# Reading the interface of a minibinder against a DUF4160 protein

The target is a DUF4160 domain-containing protein from the FCB group.

Target sequence: MPTIDRFDGIKVNIYNGDHRPPHIHVLYNEFEALLTIESIEVYAGELPTKQLKKAMDWLAGNSDWALEVFYELNENLR

Starting binder: SEKELIKEVRELVKKGGEEAKREIIKKVLKYILNDPEFRKALKNGDVEKAVIIAAKLFYEFLKKAGMKDVAMKIAQTQEFIEEVKKLAAQ

Predicted starting complex, target first:
């Protein structure tokens, strides 16, 4: 599993063989949410409010890198 | 200096090949050793965290050098991971 960051009990994953739109998987305890990288919105799933805010803040600072990782792992979706 | 390293890395990317890739990895990781969070992860033996930090900093360096397209192709290789592991063993 390619974890691309972890902080405060949150894991940020990007997977090979995934689908559009470009997104990250954010895991916290039993919760998982998919956040769009380009628009920074919840695409699927859910997180508690505090962790969702932290994940969105992370994306705001890391979206360029996350997008490159997404396309490197999912080149067919470029 | 950083400017000199950027120049060297650009020439190595133009040259291409496996030897150039290894040299890029070694030179850039040596520069990245200045980062406090990278040093901390290495000191703690947290190899997974060290690889994560190194990949981010490697990407940022190559982006600064105008070569962000190449960055993750190199940073996601086994050769990159092995060089980080070597640093952790020192």
């Amino acid at each position: 599993m390619p974890t691309i960051d972890r902080f405060d009990g949150i894991k940020v994953n990007i997977y090979n063989g995934d689908h559009r739109p470009p997104h990250i998987h954010v895991l916290y305890n039993e919760f998982e949410a998919l956040l769009t990288i380009e628009s920074i919105e919840v695409y699927a799933g859910e997180l508690p409010t505090k962790q969702l805010k932290k994940a969105m803040d992370w994306l705001a600072g890391n979206s360029d890198w996350a997008l490159e990782v997404f396309y490197e792992l999912n080149e067919n979706l470029r | 200096s950083e400017k000199e390293l950027i120049k060297e890395v650009r020439e190595l990317v133009k040259k291409g090949g496996e030897e150039a890739k290894r040299e890029i990895i070694k030179k850039v990781l040596k520069y990245i050793l200045n980062d406090p969070e990278f040093r901390k992860a290495l000191k703690n033996g947290d190899v997974e965290k060290a690889v994560i930090i190194a990949a981010k900093l490697f990407y940022e360096f190559l982006k600064k050098a105008g070569m962000k397209d190449v960055a993750m192709k190199i940073a996601q290789t086994q050769e990159f991971i092995e060089e980080v592991k070597k640093l952790a063993a020192q």

All structures and binding outcomes here are computational predictions, and none has been measured.

## Binder helix 5 and its neighbours on helix 4

Computed for the binder edit Q76M: much tighter binding than the starting design. On binder helix 5, Q76 rests against target E72 alone, whereas methionine also reaches target V69 and L73. A flexible, nonpolar side chain probably suits this hydrophobic patch better than a polar amide does. This mutant becomes the incumbent, the design that further edits build on.

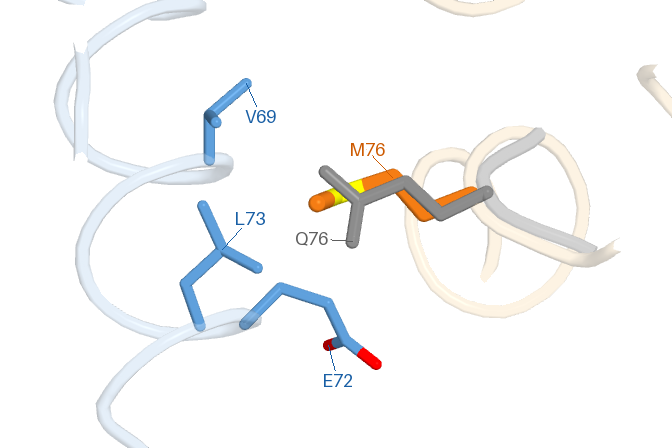
Q76M beside target V69, E72 and L73, with the old side chain gray, the new one orange and target residues blue. Throughout, dashed lines are the polar contacts of just the one model drawn; some don't hold up in repeat predictions, and the text doesn't count them.

The predicted effect of E48Q + K63R + M72W on binding, judged against the incumbent, is a large reduction. In the incumbent, E48 forms a salt bridge with target R6, binder K63 pairs with target D64, and binder M72 lies against target W65, E68, V69 and E72. The mutant cannot be placed reliably. Tryptophan may crowd the methionine's site, but the edits cannot be separated.

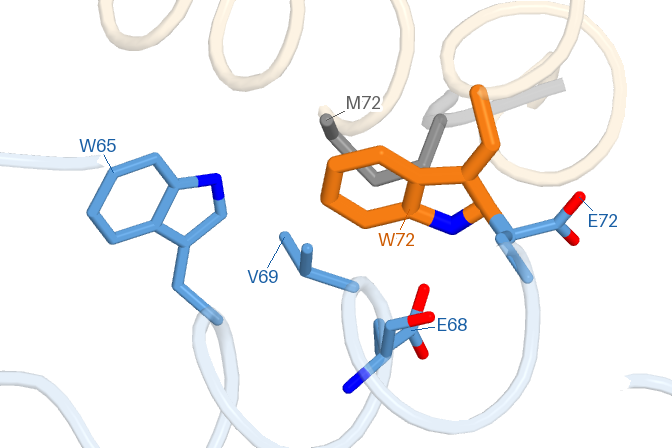
M72W with target W65, E68, V69 and E72.

For I52A + K73R + M76Q, modelled binding shows a large loss relative to the incumbent. The edits shorten an isoleucine that covers target T3, I4 and D5, replace a lysine paired with target E72 and E75, and undo the methionine edit. No dependable pose emerges, so lost nonpolar packing is only a plausible explanation.

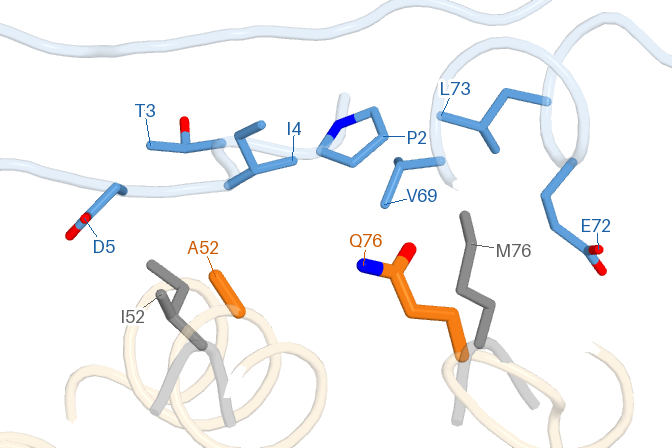
I52A and M76Q with target T3, I4, D5, V69, E72 and L73.

K49N + K56W + Y59F sends predicted affinity sharply down. On the incumbent's helix 4, K49 and K56 pair with target D5, and binder Y59 hydrogen-bonds to target D64. The mutant gives up those positive charges and the tyrosine hydroxyl, which likely makes it a poorer match for an acidic surface. Its own placement is too uncertain to read.

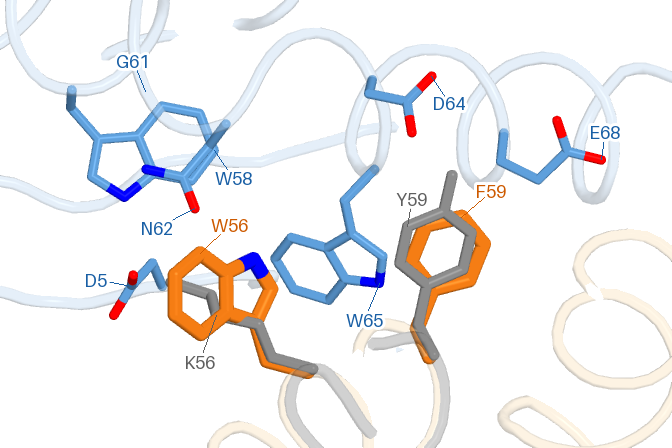
Y59F and K56W laid onto the incumbent's pose, near target D5, N62, D64, W65 and E68.

With K73H, the modelled interaction suffers badly. Binder K73 lies along target E72 and forms salt bridges with target E72 and E75, while histidine only grazes that E72. Shorter and mostly uncharged at neutral pH, histidine presumably lacks the reach and charge these glutamates favor.

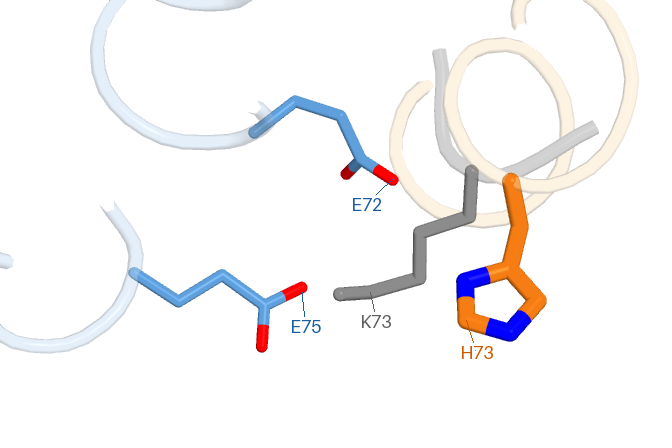
K73H with target E72 and E75.

## Binder helix 4, from the target strand to target W65

Computed for K49R + A55S + I81K: tighter binding. Binder R49 keeps the lysine's salt bridge to target D5 and its hydrogen bond to the backbone of target R6. Where binder A55 only brushes target W65, serine adds a hydrogen bond with little extra bulk. Position 81, on binder helix 6, makes no lasting contact before or after.

Elsewhere, binder E48 settles against target R6, binder D46 loses its bridge to that arginine, and binder E60 comes near the like-charged target D64. The serine's bond is an appealing explanation, but no edit is isolated here. All three are carried into the new incumbent alongside M76.

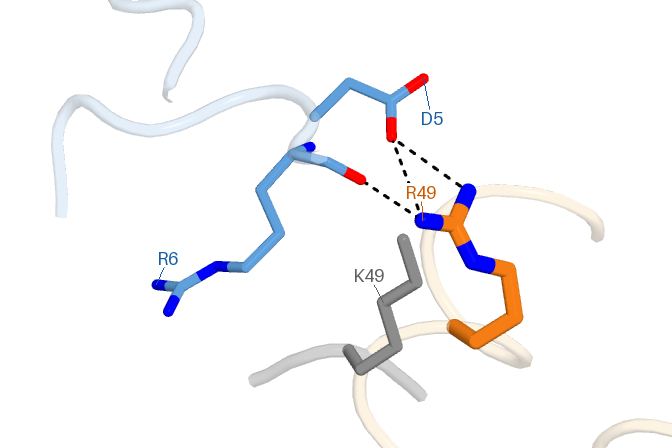
K49R with target D5 and R6.

The expected effect of E48K + I52L + S55P is a large reduction in binding. Reversing the charge at binder position 48 removes its bridge to target R6. Leucine still lies along the target strand, from T3 to R6, while proline touches target W65 without hydrogen bonding and may distort helix 4. Binder K56 and K68 also lose their bridges to target D5 and D64, respectively, suggesting a wider disturbance.

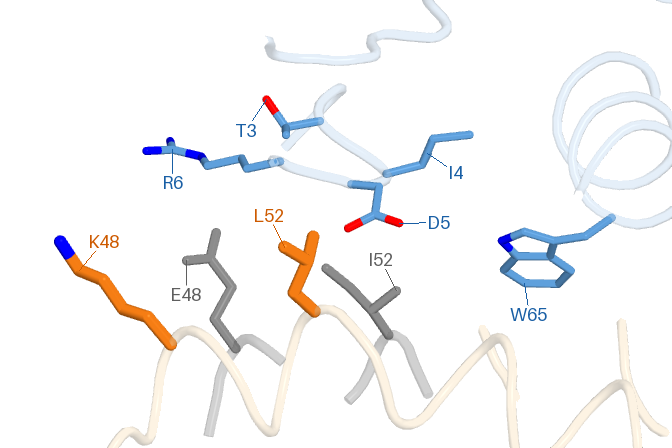
I52L and E48K with target T3, I4, D5, R6 and W65.

For Y59E + E60H + K63F, the binding prediction is a heavy loss, with no trustworthy pose. Replacing binder E60 could relieve repulsion from target D64. However, the mutant also removes binder K63, a partner of that aspartate, and puts a new acid where the tyrosine covers target D64, W65 and E68. Those costs plausibly outweigh any relief.

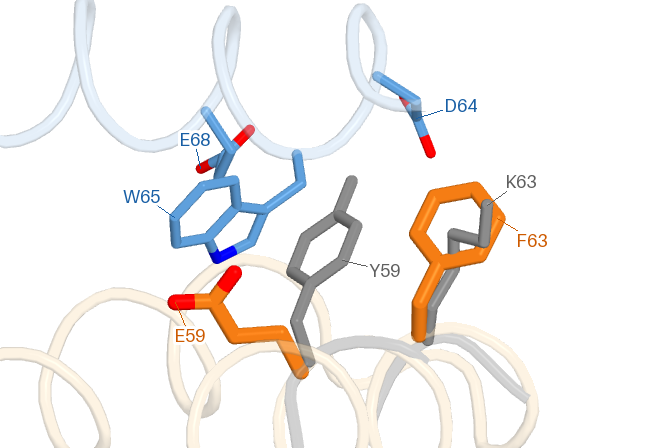
Y59E and K63F laid onto the incumbent's pose, near target D64, W65 and E68.

E48H takes predicted affinity down. Glutamate both leans on target R6 and pairs with its charge, whereas histidine merely skims target T3 and R6. Binder R49 also loses its hydrogen bond to the target backbone. An acid here seems to help hold helix 4 against the strand, though the penalty is milder than for K73H.

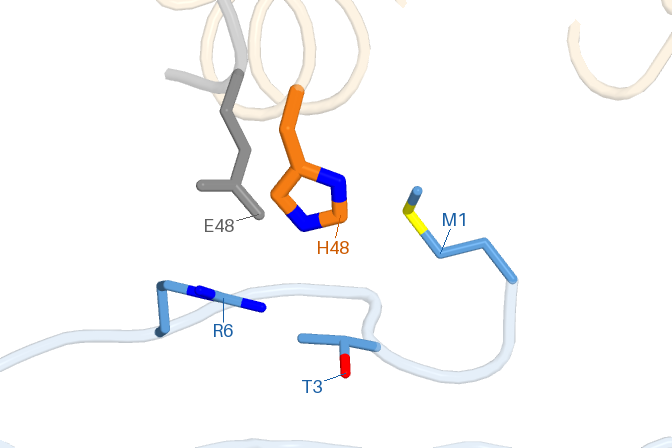
E48H with target M1, T3 and R6.

The computed interaction suffers greatly with I52A alone. Isoleucine covers target I4 and D5, but alanine scarcely reaches target I4 and W65. Binder S55 loses its hydrogen bond and binder K56 its salt bridge, and the return of binder D46 to target R6 does not compensate. The isoleucine's bulk probably seats the helix so that its polar neighbours line up.

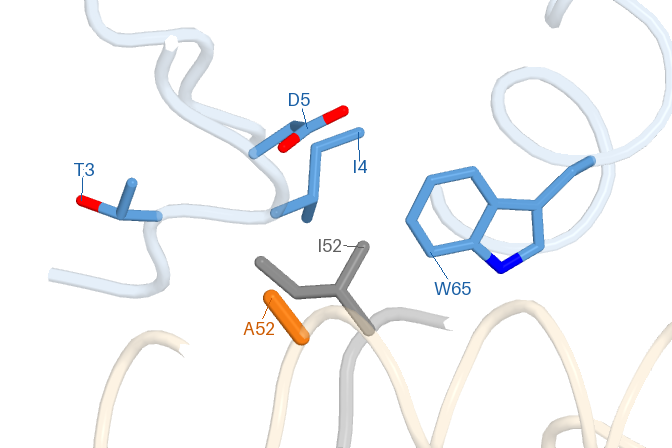
I52A with target T3, I4, D5 and W65.

Computed for S55V: much weaker binding. Valine has no hydroxyl to offer target W65 and contacts target M1 instead. Binder M72 gains contact with target V69, but binder K56 loses its bridge to target D5. A branched, nonpolar side chain may shift the fit at a site that accommodates alanine or serine.

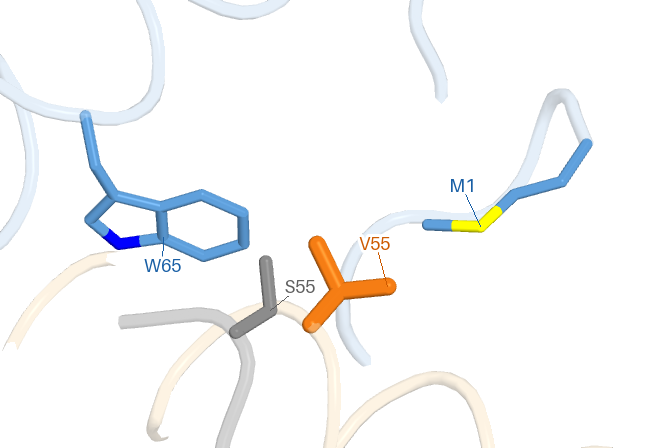
S55V with target M1 and W65.

## The target's helical face

Judged against the incumbent, the predicted effect of K56I + Y59H + M72K is a steep reduction in binding. Each replaced residue lies against target W65, and binder K56 also bonds to target D5 and N62. The mutant has no reliable pose. Disrupted packing around the tryptophan is a reasonable guess, with no single edit to blame.

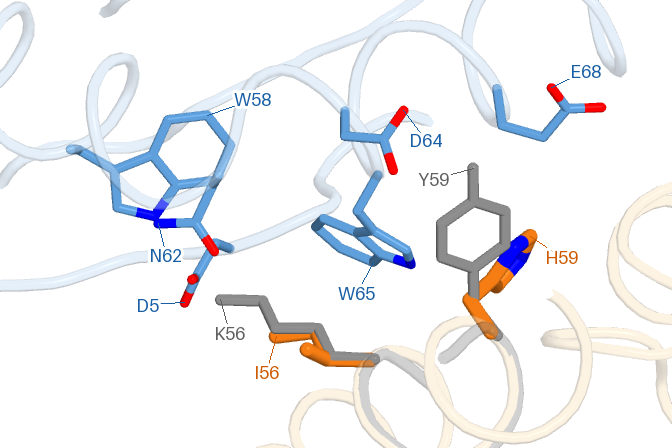
K56I and Y59H laid onto the incumbent's pose, near target D5, N62, D64, W65 and E68.

When binding is modelled for S55R, the result is a large loss. Arginine makes only glancing contact with target W65, and the serine's hydrogen bond is gone. Binder E60 no longer sits near target D64, but that does not rescue the mutant. Taken with valine and proline, this suggests that position 55 needs a small residue compatible with the helix.

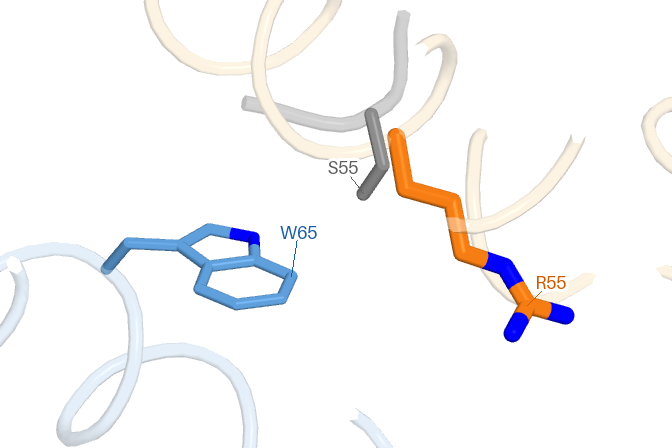
S55R with target W65.

Reverting with M76Q drives expected affinity far down. Glutamine keeps target E72 but lets go of target V69 and L73, and binder S55 and M72 lose their respective hydrogen bond and packing with target W65. This mirrors the first mutant in a new background and strengthens the case for covering the hydrophobic patch.

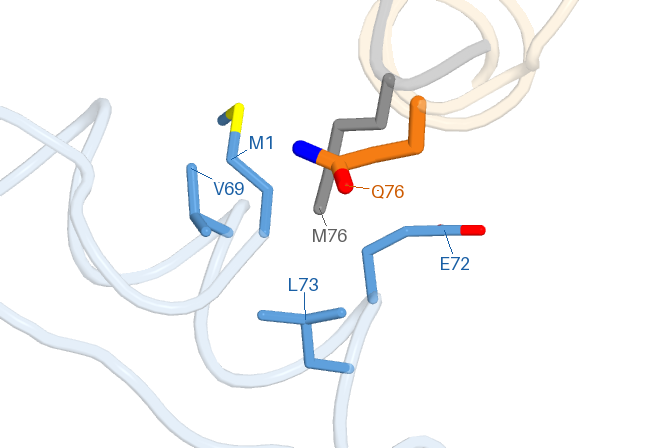
M76Q with target M1, V69, E72 and L73.

The predicted interaction suffers severely with I52S + Y59R + K68P, and the binder's placement is unresolved. The edits remove the isoleucine on target I4 and D5, the ring on target W65, and a lysine paired with target D64. Proline may also disturb binder helix 5. Any of these could contribute.

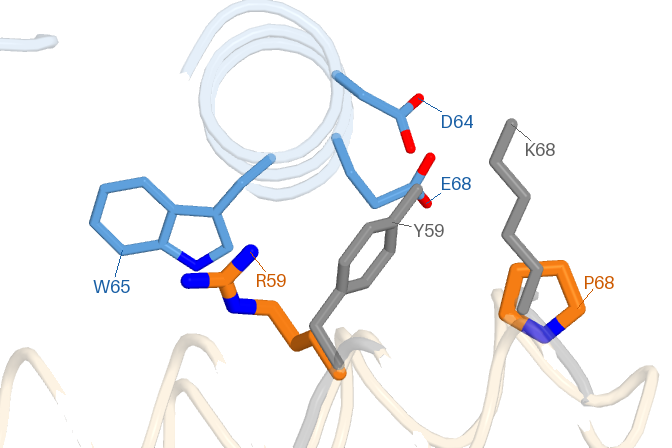
Y59R and K68P laid onto the incumbent's pose, near target D64, W65 and E68.

## The tyrosine site and the strand contacts

Computed for Y59N: far weaker binding, with no credible pose. This edit isolates the tyrosine, which spreads over target D64, W65 and E68 and hydrogen-bonds to the aspartate. Asparagine can also form hydrogen bonds, but it probably has too little length and surface to replace the ring.

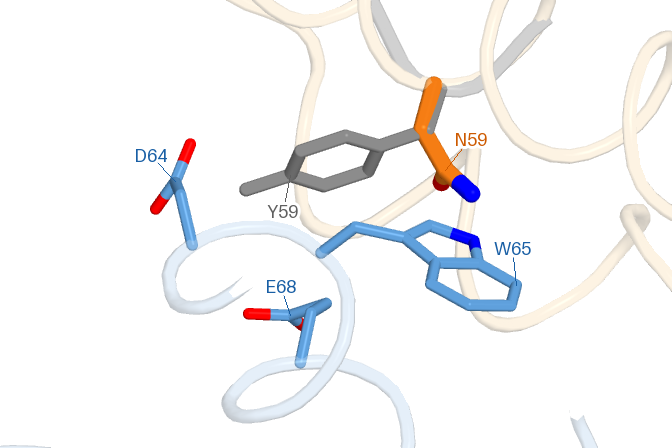
Y59N laid onto the incumbent's pose, near target D64, W65 and E68.

The modelled effect of R49F + I52L + E60L is a large reduction in binding. Phenylalanine rests on target D5 and R6 without the arginine's salt bridge or hydrogen bond. Binder L52 shifts to target T3 and I4, and binder L60 has no stable partner. Binder D46 takes over from binder E48 at target R6, and binder S55 loses its bond to target W65. The polar losses seem to outweigh removing a like charge near target D64.

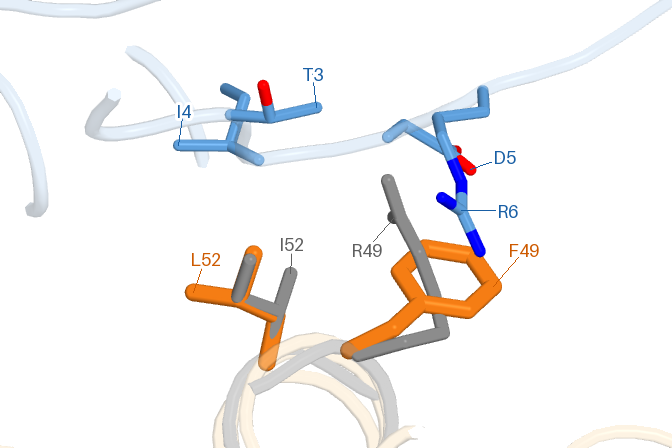
I52L and R49F near target T3, I4, D5 and R6, with the old binder laid onto the new pose.

For Y59K, predicted binding shows a large loss relative to the incumbent. Lysine might look well suited to target D64 and E68, yet the mutant finds no convincing pose. As with asparagine, the likely problem is the missing tyrosine ring and hydroxyl, which a complementary charge does not appear to replace.

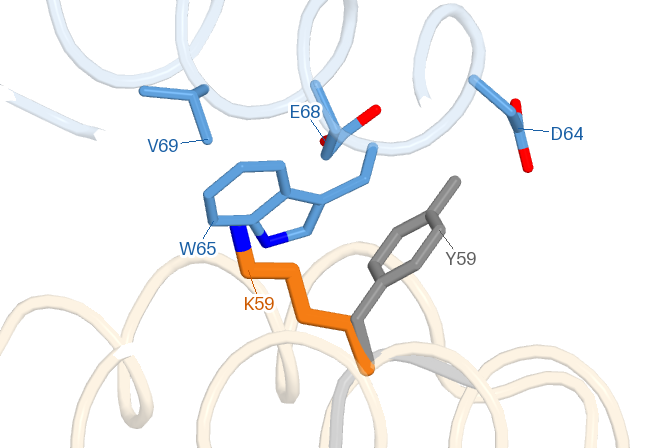
Y59K laid onto the incumbent's pose, near target D64, W65, E68 and V69.

## The whole interface

The best design is K49R + A55S + Q76M + I81K. It is predicted to bind much better than the start, and its interface is modelled with confidence.

Final binder: SEKELIKEVRELVKKGGEEAKREIIKKVLKYILNDPEFRKALKNGDVERAVIIASKLFYEFLKKAGMKDVAMKIAMTQEFKEEVKKLAAQ

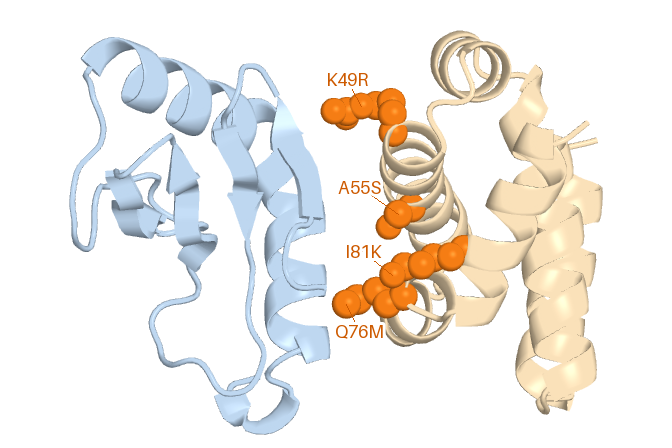
The final complex, with the target pale blue, the binder pale orange and side chains that differ from the start as orange spheres.

The predictions favor a binder that lays helices 4 and 5 across the target's strand and helical face. Single edits support methionine at binder position 76 for target V69 and L73, isoleucine at 52 for target I4 and D5, and tyrosine at 59 for target D64, W65 and E68. Binder position 55 does best small, with serine able to hydrogen-bond to target W65.

Around these, the predictions favor matched charges: lysine at binder position 73 for target E72 and E75, and glutamate at 48 for target R6. Binder R49 and K56 pair with target D5, binder K63 and K68 pair with target D64, and binder M72 covers target W65, E68 and E72, though these positions are tested only in combination.

The changes to avoid, on these predictions, are shrinking binder position 52, enlarging 55 beyond serine, replacing the tyrosine at 59, returning 76 to a polar amide, and giving up the charge at 48 or 73.